Nanobody variants against a clostridial anti-sigma F factor antagonist

The binder covers the exposed edge of a β-strand near the N-terminus of the anti-sigma F factor antagonist from Clostridia. Hydrophobic and charged side chains line this strand, and a helix lies alongside it. Nothing here has been tested at the bench, so all structures and effects on binding are computed predictions.

Target sequence: MKFIFDKQGDTLIVHMQGELDHHSSVSFRNALEGMINKTNAKKLLLDFKGVPFMDSSGVGVIIGRYKSISQRGGQVWVTNLSPQVKKVMEVSGLFNIIKVRK

Starting nanobody: EVQLLESGGGEVQPGGSLRLSCAASGFTLDDLLWSWYRQAPGKQREWVSEIDSSGSIYYAESVKGRFTISRDNAKNTLYLQMSSLRAEDTAVYYCAKLERLSPGVYMNHWGQGTLVTVKP

A model of the two together, with the target as the first chain:
């Protein structure tokens, strides 16, 4: 699992590569939490271009980052969702709290 | 923190030449790539050229034979010598460094860009 961070203005962009499952969820959480705190980011864009699969462990990490960001008045977006990842987000209700960005 | 500052942009006629510079300041622990990118109006940022940590050099197909990347380690500066410029080379040119922060975790460092305009 690889994470490449870019900062564009006040937005922290995360390009992810690999599957977001039980085995990768700890590194996913730690990478996001560490960089959000280091940059004091209020806007987070999760790029799923390199993520073909996600399970409920990945959903939990996203919810945790949403709660942390929104407490500071920020927002979370996702982009480049595979069909499988999009379905997982729909079923888990994530689109009620985060938005898709082109 | 690394800071990158591009310079050398301007207006040129087709067939003309420019030399871009990217001065780096600050510290990185594990630099993997030092690269040039460009972004034309209304388009996505595209990779142009890079030097890796071993000194190997790579070019996008669209610029091979026309652009030459180089670096001066004493001045901590990356260069892009552009020749045979075409209208499609018009873009804001960005310098980037890819740093490895830990296994599987990377950070791109970007400059603010320098504008190159090739007038028809």
């Amino acid at each position: 699992m690889k994470f490449i961070f870019d900062k564009q203005g006040d937005t922290l962009i995360v390009h992810m590569q690999g599957e977001l499952d039980h085995h990768s969820s700890v590194s996913f959480r730690n990478a996001l939490e560490g960089m959000i705190n280091k940059t004091n980011a209020k806007k987070l864009l999760l790029d799923f271009k390199g993520v073909p699969f996600m399970d409920s462990s990945g959903v939990g990490v996203i919810i945790g980052r949403y709660k942390s960001i929104s407490q500071r008045g920020g927002q979370v977006w996702v982009t480049n969702l595979s069909p499988q990842v999009k379905k997982v987000m729909e079923v888990s209700g994530l689109f009620n709290i985060i938005k898709v960005r082109k | 923190e690394v800071q990158l500052l591009e310079s050398g942009g301007g207006e040129v006629q087709p067939g003309g030449s420019l030399r871009l510079s990217c001065a780096a300041s600050g510290f990185t622990l594990d630099d993997l790539l030092w690269s040039w990118y460009r972004q034309a109006p209304g388009k996505q940022r595209e990779w142009v050229s890079e030097i890796d940590s071993s000194g190997s050099i790579y070019y996008a197909e669209s610029v091979k034979g026309r652009f030459t990347i180089s670096r001066d380690n004493a001045k901590n500066t990356l260069y892009l010598q552009m020749s045979s410029l075409r209208a499609e080379d018009t873009a804001v040119y960005y310098c980037a460094k890819l740093e490895r922060l830990s296994p599987g975790v990377y950070m791109n460092h970007w400059g603010q860009g320098t504008l190159v305009t090739v007038k028809p």

Numbering runs sequentially along each chain and follows no antibody scheme. In the starting model, the binder's CDR3 pairs with the target strand through backbone hydrogen bonds from Gly104, Tyr106 and Asn108 to target Phe3 and Phe5. Binder Val105 and Met107 rest against target Phe5, while binder Tyr106 covers target Lys2 and Ile4. Binder Asn108 and the framework residue Trp110 hydrogen-bond to target Asp6.

Introduced together into this binder, V105S, Y106F, M107I and N108T are a large predicted setback for binding. All four positions contact the target strand in the starting design, and the variant cannot be placed on it reliably. No single change can be blamed, and none is kept.

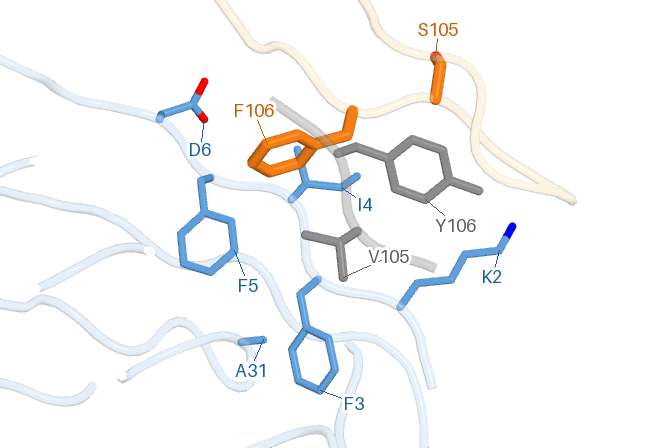
Y106F and V105S are laid onto the earlier design's pose near target Lys2, Ile4 and Phe5, with old side chains gray, new ones orange and target residues blue. Throughout, dashed lines are the polar contacts of just the one model drawn; some don't hold up in repeat predictions, and the text doesn't count them.

Against the starting design, the V105T variant loses on predicted affinity. Binder Val105 touches target Phe5, whereas the threonine version has no dependable bound position. The two side chains have nearly the same shape, so the likely cost is a hydroxyl replacing a methyl beside a nonpolar ring.

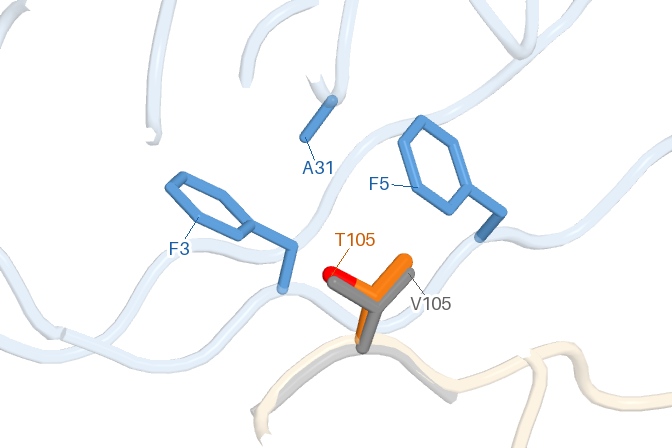
V105T is shown with target Phe3, Phe5 and Ala31.

For this binder, L32Y in CDR1 is expected to help binding. Neither the leucine nor the tyrosine makes lasting contact with the target, so the contacts do not explain the gain. This becomes the best design so far.

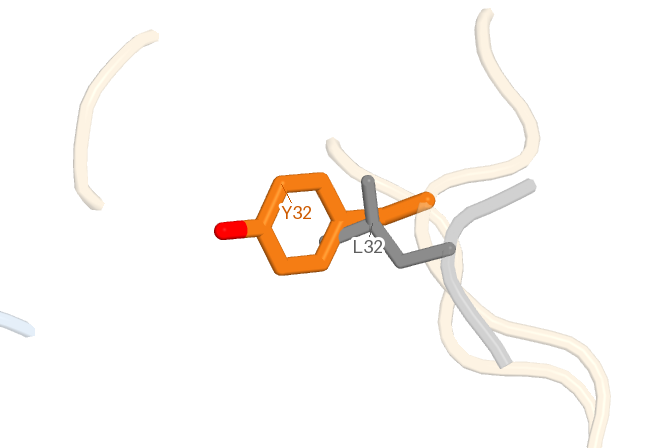
L32Y is shown with no target residue close enough to draw.

Computed against that design, the CDR3 combination of L101F, G104L, M107W and N108T is positive for binding. Binder Leu101 only grazes Met35 and Lys38 on the target helix, while Phe101 sits against both. Binder Met107 touches only target Phe5, while Trp107 also reaches Lys7, Leu12, Met35 and Thr39. Binder Leu104 keeps the backbone bond to target Phe3, and Thr108 adds a hydrogen bond to the backbone of target Phe5 and leans on Asp6.

Elsewhere, binder Leu98 now meets target Ile4, and binder Val105 meets target Ala31. Larger aromatic groups plausibly fill the space between strand and helix, though the credit cannot be divided among the changes. All four carry forward with Tyr32 in the best design so far.

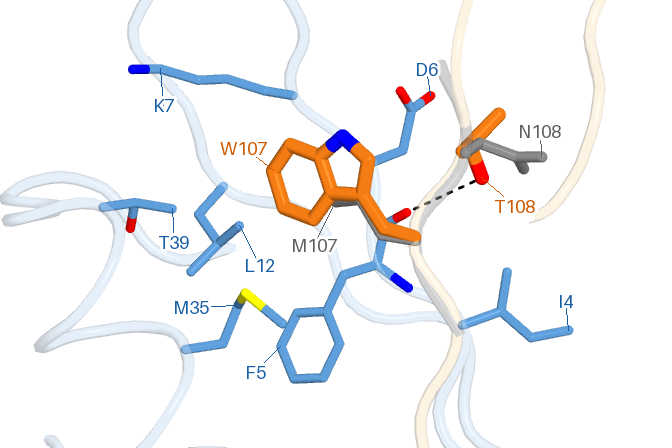
M107W and N108T are shown with target Phe5, Asp6, Lys7, Leu12, Met35 and Thr39.

Introduced into this updated binder, Y106I is a large setback for modelled binding. Binder Tyr106 lies over target Lys2 and Ile4 while its backbone pairs with Phe3 and Phe5, and with isoleucine no credible complex emerges. Isoleucine generally suits β-strands, which suggests that the tyrosine side chain offers more than a taste for strand geometry.

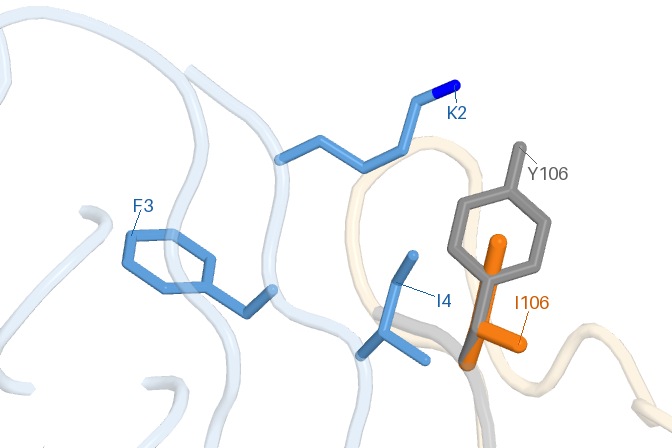
Y106I is shown with target Lys2, Phe3 and Ile4.

Against the best design so far, the V105M variant loses heavily on predicted affinity. Binder Val105 fits against target Phe5 and Ala31, and methionine leaves the binder's placement uncertain. Both are hydrophobic, so a long, flexible chain may fit this spot less well than a compact, branched one.

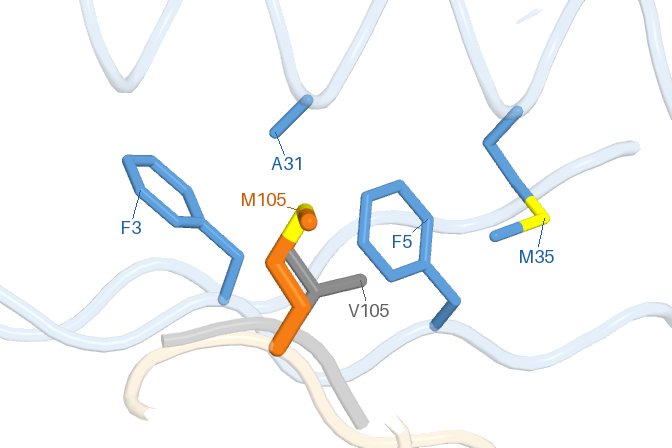
V105M is shown with target Phe3, Phe5, Ala31 and Met35.

For this binder, F101E, L104Y, V105S and Y106L together are predicted to hinder binding. Binder Glu101 stays against target Met35 and forms a salt bridge with Lys38. Binder Tyr104 gains packing with target Phe3 and Ser27, and binder Tyr32 gains a hydrogen bond to target Lys2. Binder Leu106 retains the tyrosine's partners, but Ser105 keeps target Phe5 and loses Ala31. The new contacts apparently do not repay the loss of the former side chains, and the changes are dropped.

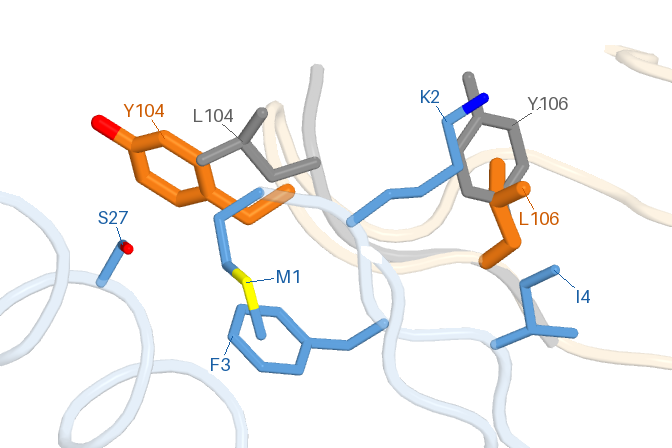
Y106L and L104Y are shown with target Met1, Lys2, Phe3, Ile4 and Ser27.

Computed against the best design so far, the combination of L104F, V105S, Y106L and W107I is strongly negative for binding. The model finds no convincing bound arrangement. The side chains that cover target Lys2, Ile4, Phe5 and part of the helix all shrink or turn polar, which may remove too much packing.

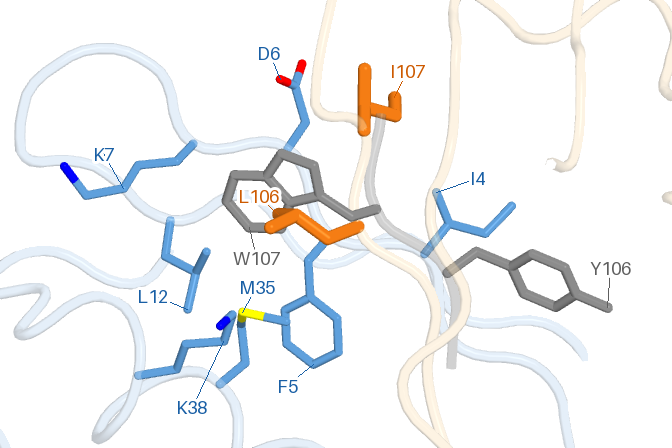
W107I and Y106L are shown with target Ile4, Phe5, Lys7, Leu12 and Met35.

Introduced alone, W107Q is a large predicted setback for binding. Binder Gln107 still touches target Phe5 but gives up the tryptophan's contacts with Lys7, Leu12, Met35 and Thr39. Binder Leu98 also loses target Ile4, and binder Thr108 loses its added hydrogen bond to target Phe5 and its contact with Asp6. A broad ring here seems to span strand and helix, and to steady its neighbours, in a way that a slim polar chain does not.

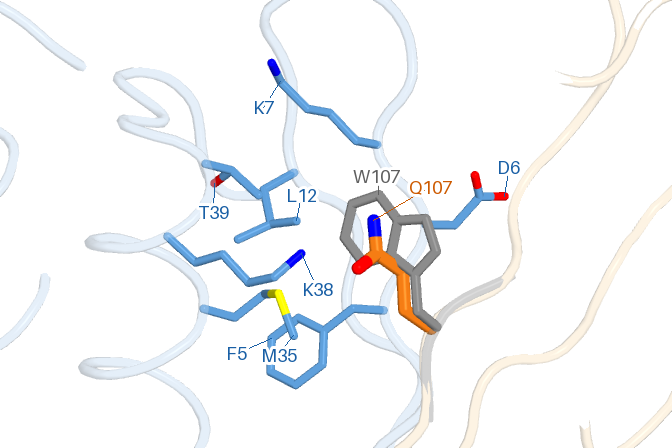
W107Q is shown with target Phe5, Lys7, Leu12, Met35 and Thr39.

Against the best design so far, the variant with L29I, V105S, Y106L and W107I loses heavily on computed affinity. Binder Leu29 in CDR1 has no stable target contact to lose, and the variant has no well-defined position on the target. The CDR3 changes are the likelier cause, since they replace side chains lying directly on the target strand.

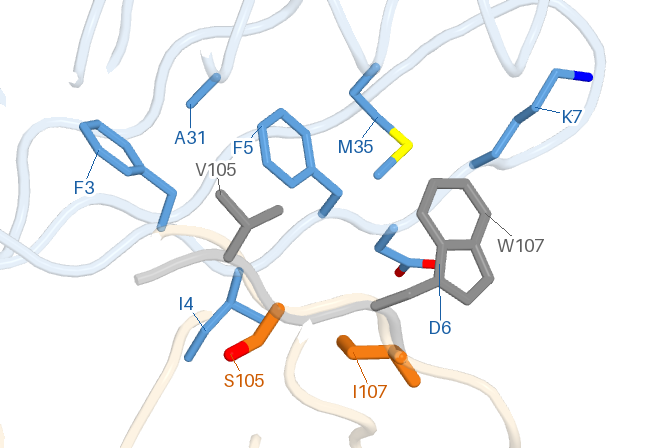
W107I and V105S are shown with target Phe3, Phe5, Lys7, Ala31 and Met35.

For this binder, I57T with V105S, Y106L and W107I is expected to hinder binding greatly. Binder Ile57 in CDR2 makes no consistent contact with the target, and the complex is again unresolved. The same CDR3 trio fares poorly with different companion changes, which points to the trio without singling out a member.

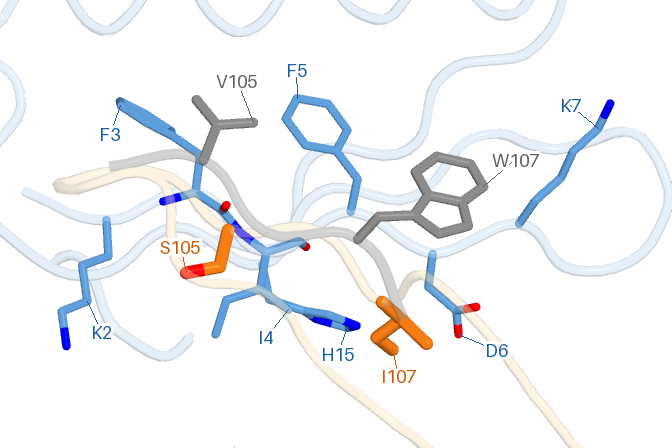
W107I and V105S are laid onto the earlier design's pose near target Phe3, Ile4, Phe5 and Lys7.

Computed against the best design so far, the set F101L, L104F, V105S and Y106L is strongly negative for binding. It removes the binder rings that face target Met35 and Lys38 on the helix and Lys2 and Ile4 on the strand, and no trustworthy placement remains. Keeping binder Trp107 appears insufficient to offset this group.

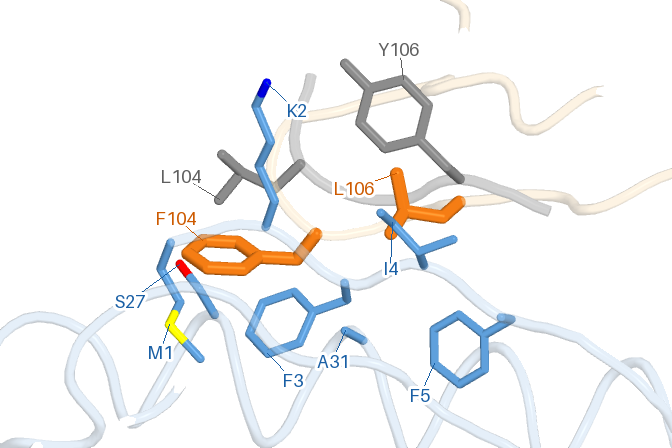
Y106L and L104F are laid onto the earlier design's pose near target Met1, Lys2, Phe3, Ile4 and Ser27.

Introduced by itself, Y106L is a large setback for predicted binding. Binder Leu106 still touches target Lys2 and Ile4 and keeps the backbone bonds to Phe3 and Phe5, and binder Tyr32 even gains a hydrogen bond to target Lys2. The contacts therefore do not account for the loss. One possibility is that a flat phenol ring covers the lysine's aliphatic stem and the isoleucine better than leucine can.

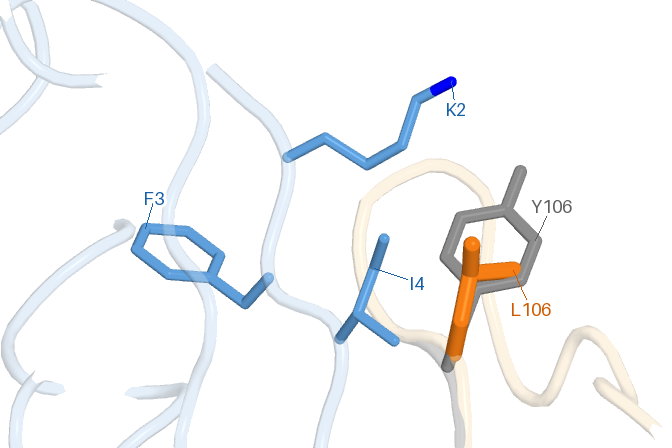
Y106L is shown with target Lys2, Phe3 and Ile4.

Against the best design so far, the variant with Y58K, F101Y, L104Y and W107I loses heavily on modelled affinity. Binder Tyr58 in CDR2 has no regular target partner, and Val105 and Tyr106 are intact, yet the binder cannot be positioned with confidence. Losing the reach of Trp107 toward target Leu12, Met35 and Thr39 is a plausible cause, though this design does not isolate it.

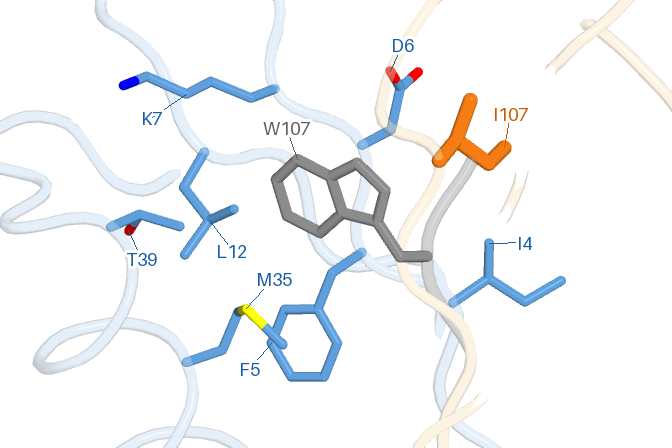
W107I is shown with target Phe5, Lys7, Leu12, Met35 and Thr39.

For this binder, L98Y, F101E, V105W and Y106D are predicted to hinder binding greatly. No reliable complex is found. Binder Trp105 may crowd the spot that valine occupies by target Phe5 and Ala31, while binder Asp106 offers little nonpolar surface to target Ile4, even if its charge might suit Lys2. The replacements facing target Ile4 at position 98 and the helix at position 101 could also contribute.

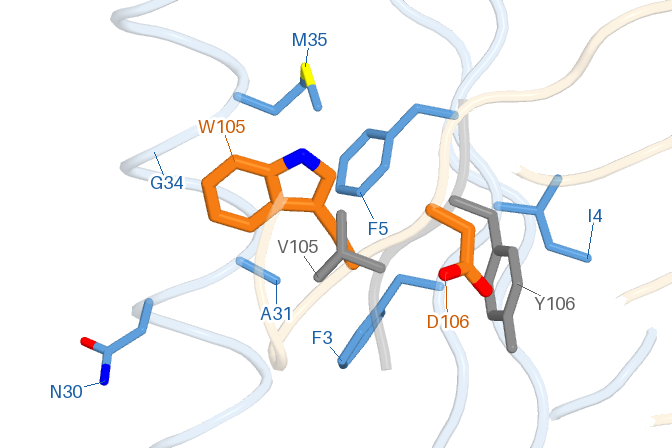
V105W and Y106D are shown with target Phe3, Ile4, Phe5, Ala31 and Met35.

Computed against the best design so far, the combination of L98M, L104I, V105I and W107Y is positive for binding. Binder Ile104 keeps the backbone bond to target Phe3 and adds packing against Met1 and Phe3. Binder Ile105 holds target Phe5 and Ala31 with a slightly larger side chain that is still β-branched. Binder Tyr107 keeps target Phe5 and Met35 and gains Asp6, but gives up Lys7, Leu12 and Thr39.

Meanwhile, binder Met98 only brushes target Ile4, and binder Thr108 loses its extra bond to target Phe5 and its contact with Asp6. A closer fit from the isoleucines may outweigh these losses, but no change is tested separately. All four carry forward in the new best design so far.

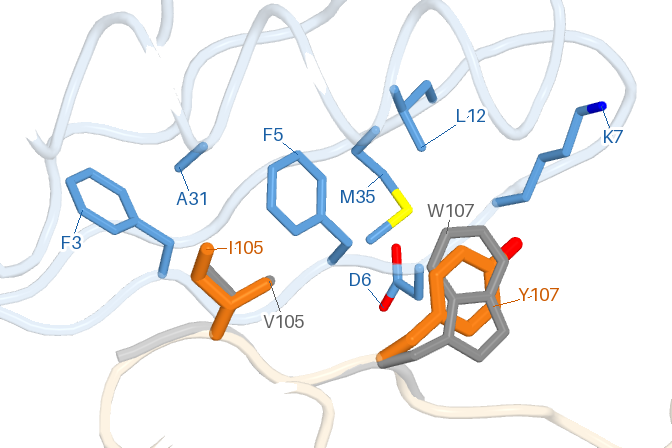
W107Y and V105I are shown with target Phe3, Phe5, Asp6, Ala31 and Met35.

Introduced into that binder, F101E, I105V, Y106W and Y107N are a large predicted setback for binding. The bound arrangement becomes uncertain. Valine serves at position 105 in earlier designs, so suspicion falls on removing the binder rings at 101 and 107 from target Met35, or on enlarging the ring over target Lys2 and Ile4.

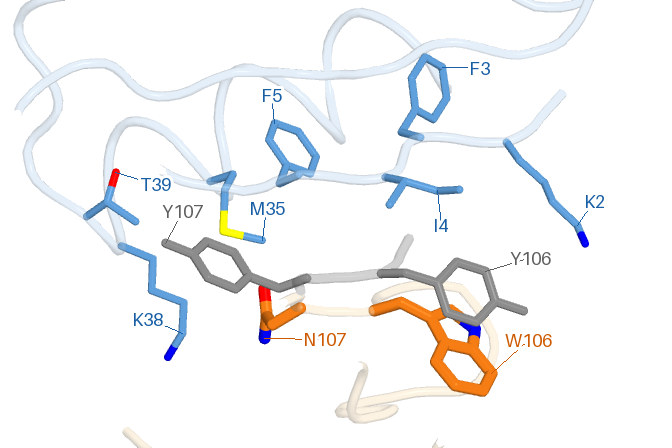
Y106W and Y107N are laid onto the earlier design's pose near target Lys2, Ile4, Phe5 and Met35.

The best design overall carries L32Y, L98M, L101F, G104I, V105I, M107Y and N108T relative to the start. It is predicted to bind far better than the starting nanobody, with moderate confidence in the modelled interface.

Final sequence: EVQLLESGGGEVQPGGSLRLSCAASGFTLDDYLWSWYRQAPGKQREWVSEIDSSGSIYYAESVKGRFTISRDNAKNTLYLQMSSLRAEDTAVYYCAKMERFSPIIYYTHWGQGTLVTVKP

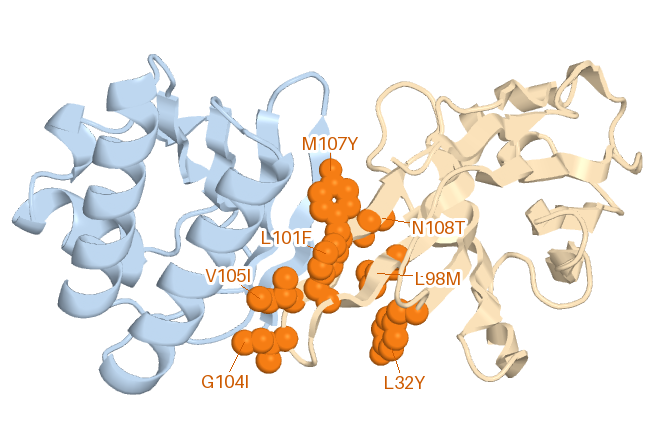
The whole final complex is shown with the target pale blue, the binder pale orange and the side chains that differ from the start as orange spheres.

The predictions favor a CDR3 that pairs its backbone with target Phe3 and Phe5 through binder positions 104, 106 and 108, with framework Trp110 hydrogen-bonding to target Asp6. The clearest side-chain preferences lie at binder positions 105 to 107. Position 105 favors a β-branched hydrophobe, valine or isoleucine, against target Phe5 and Ala31. Position 106 favors tyrosine over target Lys2 and Ile4, and position 107 favors tryptophan or tyrosine reaching from target Phe5 to Met35. Binder Phe101 against the target helix and Ile104 against target Met1 and Phe3 have support only from grouped changes, while binder Tyr32 helps predicted binding for no evident reason.

The predictions disfavor polar or long, flexible side chains at binder position 105, aliphatic replacements at 106, and trading the ring at 107 for a smaller polar side chain. They also suggest that a new salt bridge or hydrogen bond nearby is a poor exchange for this central packing.